# Designing a minibinder for an ABC transporter ATPase component

The starting design was an 88-residue, four-helix minibinder modelled against an ABC transporter ATPase component from Enterobacterales, possibly a single domain of it. All structures and binding effects here are a structure prediction model's estimates, not measurements.

Target sequence: MAPSWKWLTLTSTRAELDPERTVMDNLAEGKQEVMVNGRSRHVLGYLQDFLFHPKRAMTPVKALSGGERNRLLLAKIIP

Starting design: SLSSLIPLLRSILRQFGAAIASGNFRAVLGDDAENIDEDEEYQYYPRKYGDDDEEAAGGNSKEARIRRIYNRALRRLRELEAEEAAAQ

Predicted complex (target, then binder):
Amino acid sequence: MAPSWKWLTLTSTRAELDPERTVMDNLAEGKQEVMVNGRSRHVLGYLQDFLFHPKRAMTPVKALSGGERNRLLLAKIIP
Amino acid sequence: SLSSLIPLLRSILRQFGAAIASGNFRAVLGDDAENIDEDEEYQYYPRKYGDDDEEAAGGNSKEARIRRIYNRALRRLRELEAEEAAAQ
């Protein structure tokens, strides 16, 4: 598979949310850190920049308001 | 695909821009708006951003955070639009 195909697939997945998984799991897929601008960031610290309290980061996406869902989508798309 | 991602990002940015212009952040913050403004209590994971990613040095208010999100997302949208144009 060409690397560009793999990158395009990853970009598509970033626009999708699993409603049964938490905010944190949708972003980091079970990891403790995410890559932002080539640097590793703690997932909860990154989510705080998007106005997600750590307690809220543990909430399933299906329970989010539209505004919260939109902020999560931005958090996934920006890196 | 870029064809679905760009309209989605534009729609979200329109919402953020309207909130910034009006000063009414309820739609962006969601139903928990009154509880989000406790950033000092929730600074367990210090921010690593410097001034280069922020438009204002005014601290961690909800408005300042929303503006930073908006500016970063707008930059990202411009990158995606340029990528789409180059692919045509």
């Amino acid at each position: 598979m060409a690397p560009s195909w793999k990158w395009l697939t990853l970009t598509s997945t970033r626009a999708e949310l699993d409603p049964e998984r938490t905010v944190m799991d949708n972003l980091a897929e079970g990891k403790q850190e995410v890559m932002v601008n080539g640097r590793s960031r703690h997932v909860l610290g990154y989510l705080q920049d998007f106005l997600f309290h750590p307690k809220r980061a543990m909430t399933p996406v299906k329970a989010l308001s539209g505004g919260e869902r939109n902020r999560l989508l931005l958090a996934k798309i920006i890196p | 695909s870029l064809s679905s991602l760009i309209p989605l990002l534009r729609s979200i940015l329109r919402q953020f821009g309207a909130a910034i212009a009006s000063g009414n952040f309820r739609a962006v913050l969601g139903d928990d708006a009154e509880n989000i403004d406790e950033d000092e209590e929730y600074q367990y994971y210090p921010r690593k951003y410097g001034d280069d990613d922020e438009e204002a040095a005014g601290g961690n208010s909800k408005e300042a955070r929303i503006r930073r999100i908006y500016n970063r997302a707008l930059r990202r949208l411009r990158e995606l639009e340029a990528e789409e144009a180059a692919a045509q």

Binder helices 1 and 4 covered a hydrophobic patch formed by target Phe50, Leu51, Leu73, Leu74, Ile77 and Ile78. The backbone of helix 2 hydrogen-bonded to target Arg71, while helix 3 lay along the stretch from target His42 to His53. Each design below was built on the baseline, the best design up to that point.

## Design 1: L8F, L80Y

L8F with L80Y came out behind in the prediction. In helix 1, Phe8 traded target Ala15 for Leu73 and Ile77, and binder Ile12 lost Leu73. Tyr80 hydrogen-bonded to the target's Ile77 backbone, but binder Arg76 lost its own bond there. The rings seemed to displace existing contacts.

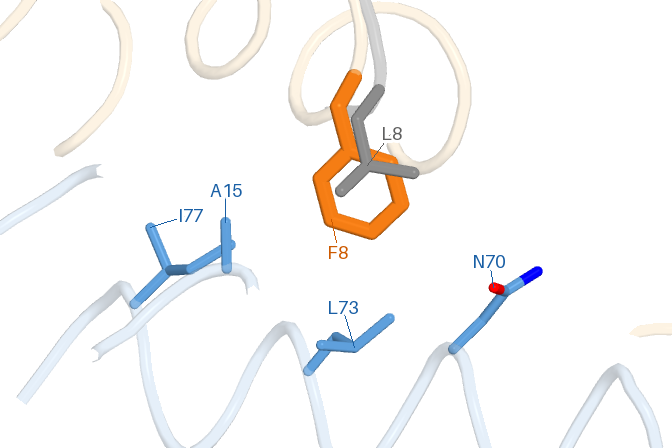
L8F near target Ala15, Leu73 and Ile77, with the old side chain gray, the new one orange and target residues blue. In every panel, a dashed line is a polar contact in that particular model; some don't hold up in repeat predictions, and the text doesn't count them.

## Design 2: R47Y, I66W, I69W, A73N

The combination of R47Y, I66W, I69W and A73N ranked lower. Trp69 in helix 4 reached more of the target, including Arg71 and Leu74, but the binder shifted. Tyr47 gave up a salt bridge to target Asp49, and polar Asn73 lost alanine's packing against target Leu74.

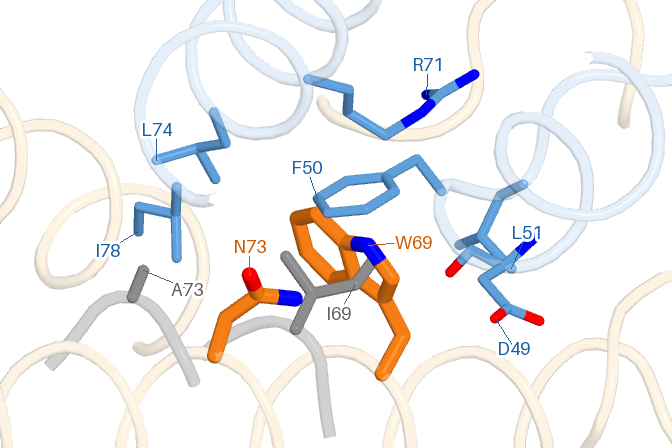
I69W and A73N among target Phe50, Leu51, Leu74 and Ile78.

## Design 3: Q15Y, Y42L, D53S, R76L

Together, Q15Y, Y42L, D53S and R76L were predicted to diminish binding. Tyr15 lost the hydrogen bond to target Asn70, and Leu42 let go of target Gln48 and His53. Leu76 still packed on target Ile77 and Ile78 but could not donate arginine's hydrogen bond. Any of these losses may have contributed.

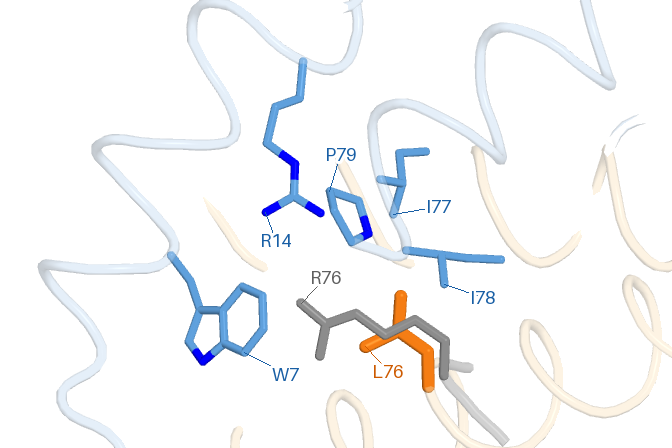
R76L beside target Arg14, Ile77 and Ile78.

## Design 4: S1D, F16H, R47Q, I69F

With S1D, F16H, R47Q and I69F, the design fell behind in the prediction. The smaller, more polar His16 lost phenylalanine's packing on target Arg71 and Leu74, and neutral Gln47 dropped the salt bridge to target Asp49. Phe69 exchanged target Leu51 for Leu74 and Ile78 as the binder moved.

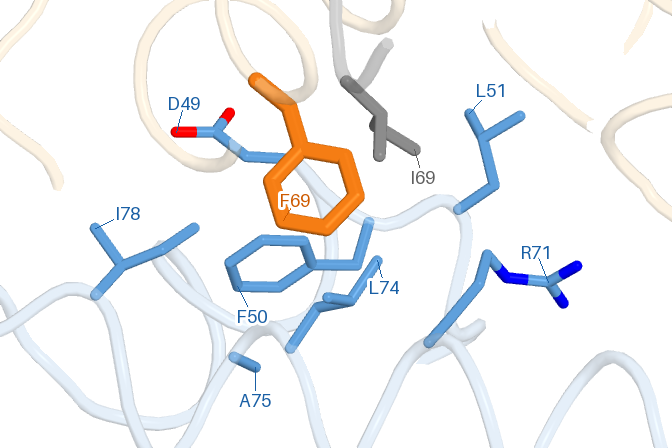
I69F among target Phe50, Leu51, Leu74 and Ile78.

## Design 5: R76H, L80P

R76H and L80P ranked below the baseline. His76 kept only target Ile78, probably too short to reach the Ile77 backbone. Pro80 made no steady contact and may have disturbed helix 4, since proline lacks the backbone NH that a helix uses.

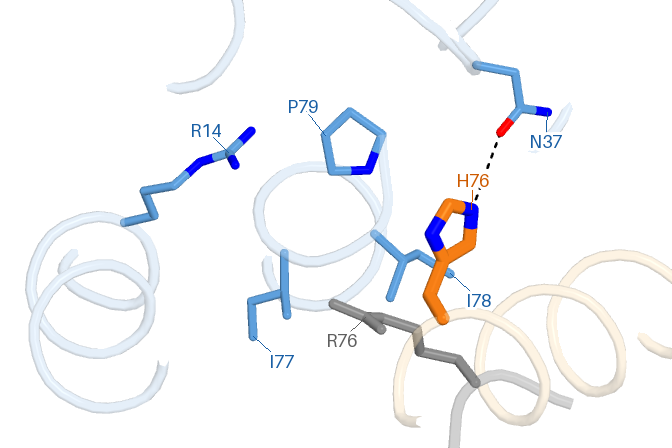
R76H near target Ile77 and Ile78.

## Design 6: D32W, Y49R

D32W with Y49R left predicted binding about the same, and neither was kept. Trp32, in a loop, still packed on target Arg56, losing a salt bridge to it but also the like-charge pairing with target Glu68. Those effects may have cancelled. Arg49 lost tyrosine's contacts with target Asp49.

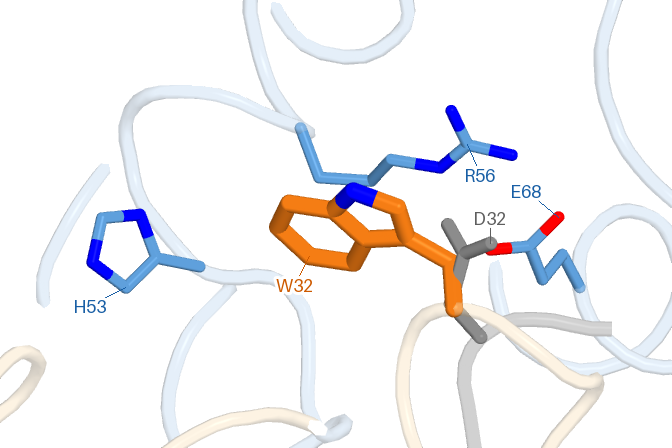
D32W near target Arg56 and Glu68.

## Design 7: S4A, P46R

S4A and P46R came out ahead in the prediction and were carried forward. Pro46 in helix 3 had made no steady contact, whereas Arg46 formed a salt bridge to target Asp49 and a backbone hydrogen bond to target Gln48, which proline cannot donate. The binder shifted, and its Asp39 bonded to target His53. Ala4 made no steady contact, so Arg46 was the likelier cause.

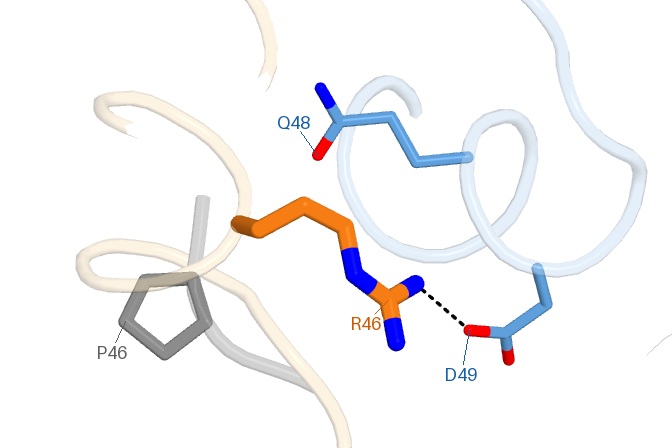
P46R beside target Gln48 and Asp49, with the old binder laid onto the new pose.

## Design 8: A27M, E41R

A27M and E41R ranked level with the baseline and were not retained. Met27, like alanine, only grazed target Gly67. Arg41 kept its packing on target His53 but turned a salt bridge with target Lys55 into a like-charge pairing, suggesting that this bridge counted for little.

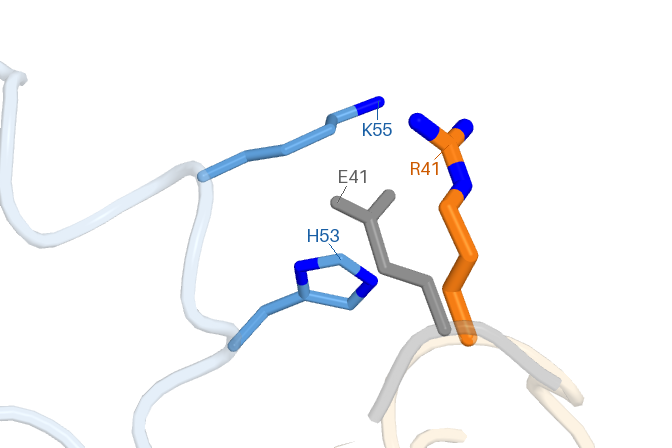
E41R next to target His53 and Lys55.

## Design 9: I12Y, D32Y

The pair I12Y and D32Y was predicted to diminish binding. Tyr12 left target Leu73 and reached Pro3 and Trp7, while Tyr32 lost target Arg56 and Glu68. Binder Val28 also lost its backbone bond to target Arg71. A ring may have been too bulky at position 12.

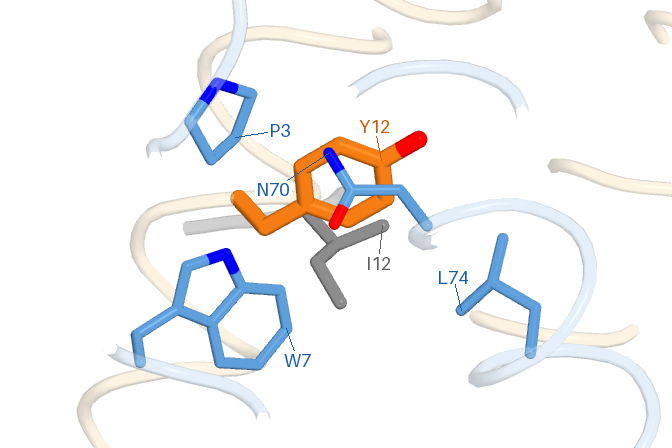
I12Y among target Pro3, Trp7, Asn70 and Leu74, with the old binder laid onto the new pose.

## Design 10: D53V, R72D

D53V plus R72D made little difference to the prediction, so the baseline stood. Loop position 53 had scarcely met the target. Asp72 packed on target Ile78 as arginine had, so this contact apparently needed no positive charge.

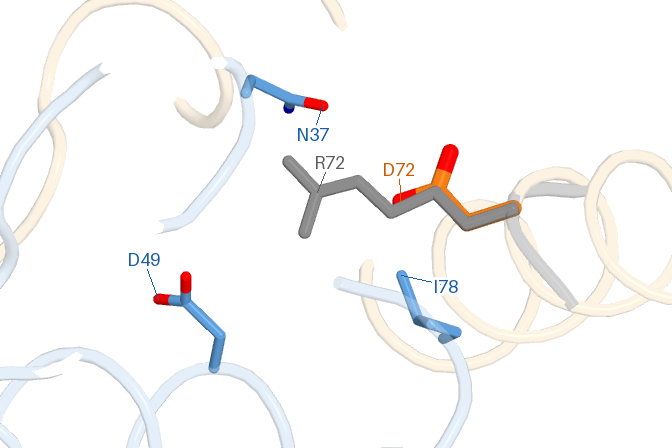
R72D near target Asp49 and Ile78.

## Design 11: D32R, Y49H, I66W, R72Y

The design with D32R, Y49H, I66W and R72Y ranked lower. Arg32 put a positive charge beside target Arg56. Trp66 reached target Phe50, Arg71 and Leu74, but binder Ile12 lost Leu74 and binder Arg76 lost its bond to target Ile77. His49 and Tyr72 kept the old contacts, leaving repulsion and crowding as plausible causes.

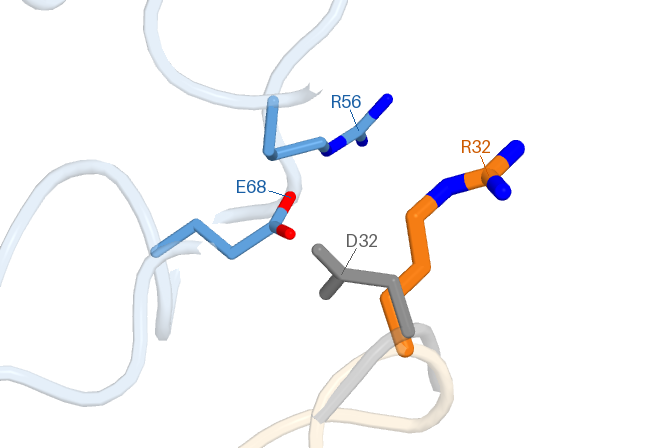
D32R near target Arg56 and Glu68.

## Design 12: D37S, Y42W

D37S and Y42W were predicted to boost binding and entered the baseline. Trp42 in helix 3 kept tyrosine's packing on target Gln48 and His53, along with one of its two hydrogen bonds to Gln48. Ser37 only brushed His53. The broader ring may have fitted better, though the clearest gains lay elsewhere: binder Ile69 packed on target Leu51, and binder Arg76 bonded to the target's Ile78 backbone.

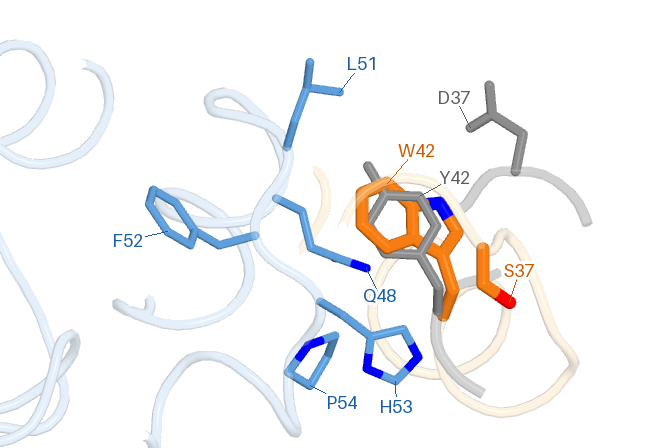
Y42W and D37S around target Gln48, Leu51 and His53.

## Design 13: L8F, A27E

L8F, now paired with A27E, came out behind in the prediction. Phe8 again swung from target Ala15 to Leu73 and Ile77, and binder Gln15 lost its bond to target Asn70. Glu27 hardly met the target. The echo of Design 1 suggested that phenylalanine suited position 8 poorly.

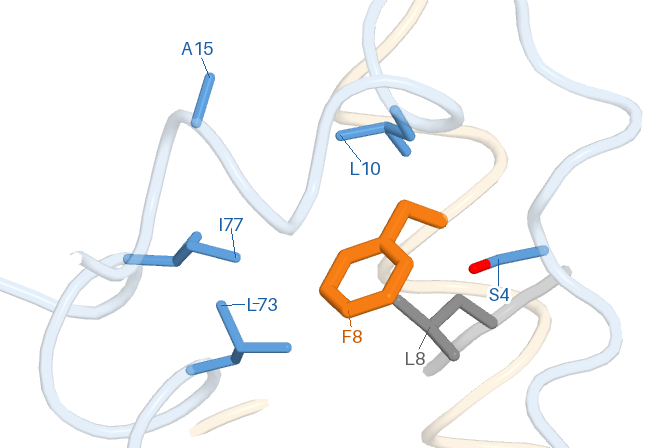
L8F near target Ala15, Leu73 and Ile77.

## Design 14: L8Q, I12L, F25L, R65E

L8Q, I12L, F25L and R65E ranked higher and were all adopted. Gln8 stayed on target Ala15, added packing on Arg14 and used its amide to hydrogen-bond to the Ala15 backbone. Leu12 kept target Asn70 and Leu74 while releasing Leu73. Leu25 remained off the interface, and Glu65 packed on target Leu51 as arginine had. The new bond was a plausible contributor, though it was not isolated.

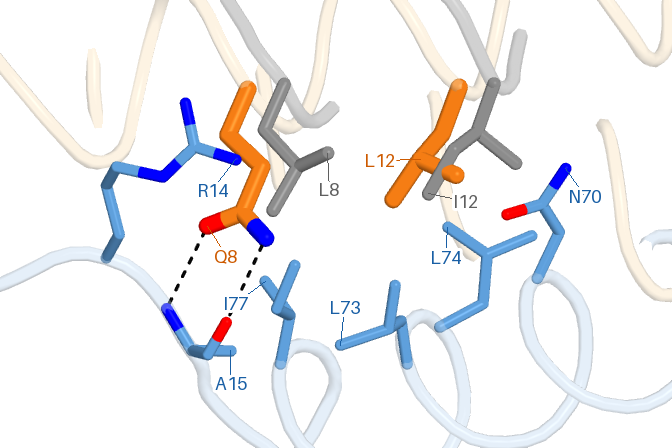
I12L and L8Q near target Arg14, Ala15, Asn70 and Leu74.

## Design 15: L2R, D39E, Y49S, R72E

The replacements L2R, D39E, Y49S and R72E were predicted to diminish binding. Glu39 lost the hydrogen bond to target His53, and the small Ser49 lost target His42. In this baseline, binder Arg72 packed on target Phe50 and formed a salt bridge with Asp49. Glu72 did neither, perhaps explaining why an acid seemed costlier here than in Design 10.

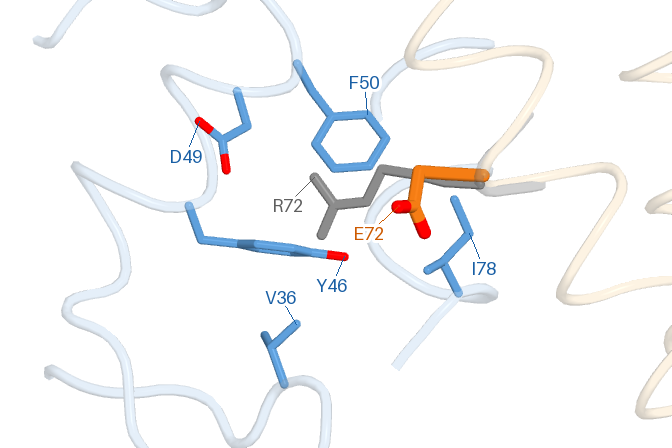
R72E near target Asp49, Phe50 and Ile78.

## Design 16: L9G, L12V

L9G with L12V fell far behind in the prediction. Gly9 had no side chain to pack on target Ile77, and the shorter Val12 lost target Asn70. Binder Leu5, Gln8 and Gln15 also lost contacts. Glycine and valine both favor helices less than leucine does, so helix 1 may have lost stability as well as packing.

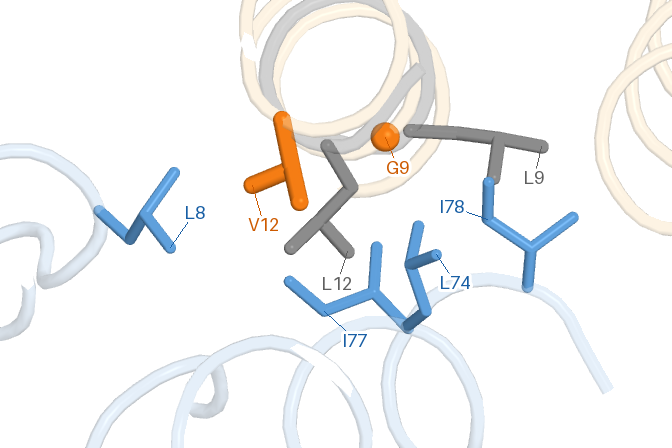
L12V and L9G near target Leu74, Ile77 and Ile78, with the old binder laid onto the new pose.

## Design 17: Q8L, W42Y

Q8L and W42Y, which restored two starting residues, ranked lower. Leu8 gained target Ile77 but lost Arg14 and the Ala15 hydrogen bond. Tyr42 regained a bond to target Gln48 but missed Leu51, which tryptophan reached in this baseline. This supported Gln8 and Trp42 as a pair without separating their effects.

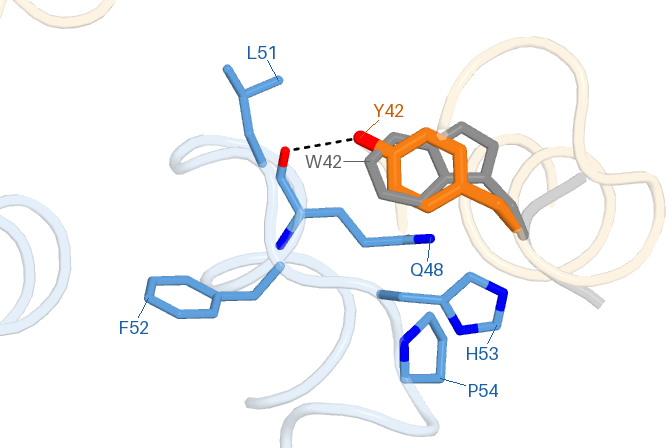
W42Y beside target Gln48, Leu51 and His53.

## What the target wants from a binder

Design 14 was the best overall, ranking far above the start with a confidently predicted interface. It carried S4A, L8Q, I12L, F25L, D37S, Y42W, P46R and R65E.

Final design: SLSALIPQLRSLLRQFGAAIASGNLRAVLGDDAENISEDEEWQYYRRKYGDDDEEAAGGNSKEAEIRRIYNRALRRLRELEAEEAAAQ

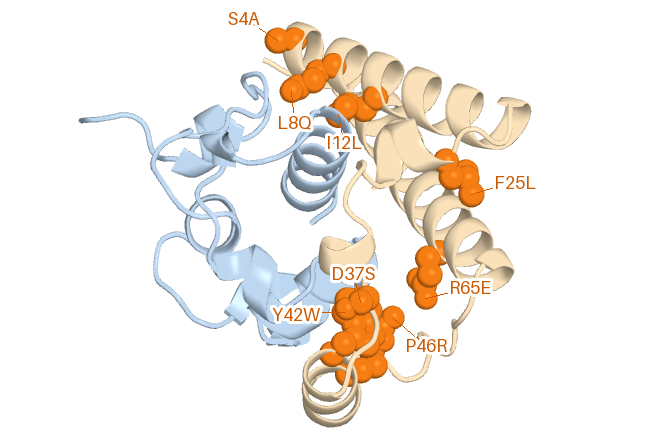
The final complex, with the target pale blue, the binder pale orange and side chains that differ from the start as orange spheres.

The predictions favored a close-fitting hydrophobic core: binder Leu5 and Leu9 on target Ile77, Leu12 and Phe16 on target Leu74, and Ile69 on target Phe50 and Leu51. Around it they favored hydrogen-bonding side chains, with binder Gln8 reaching the target's Ala15 backbone, Gln15 meeting target Asn70, and Arg76 reaching the backbone of target Ile77 and Ile78.

Near helix 3, the preferred arrangement had a broad aromatic at binder position 42 against target Gln48, Leu51 and His53, binder Asp39 bonded to His53, and arginines at 46 and 72 paired with target Asp49.

Most replacements were tried in groups, so the warnings are tentative. The predictions disfavored aromatics at binder positions 8, 12, 66 and 69, shorter side chains at 76 and, most strongly, shrinking positions 9 and 12 together.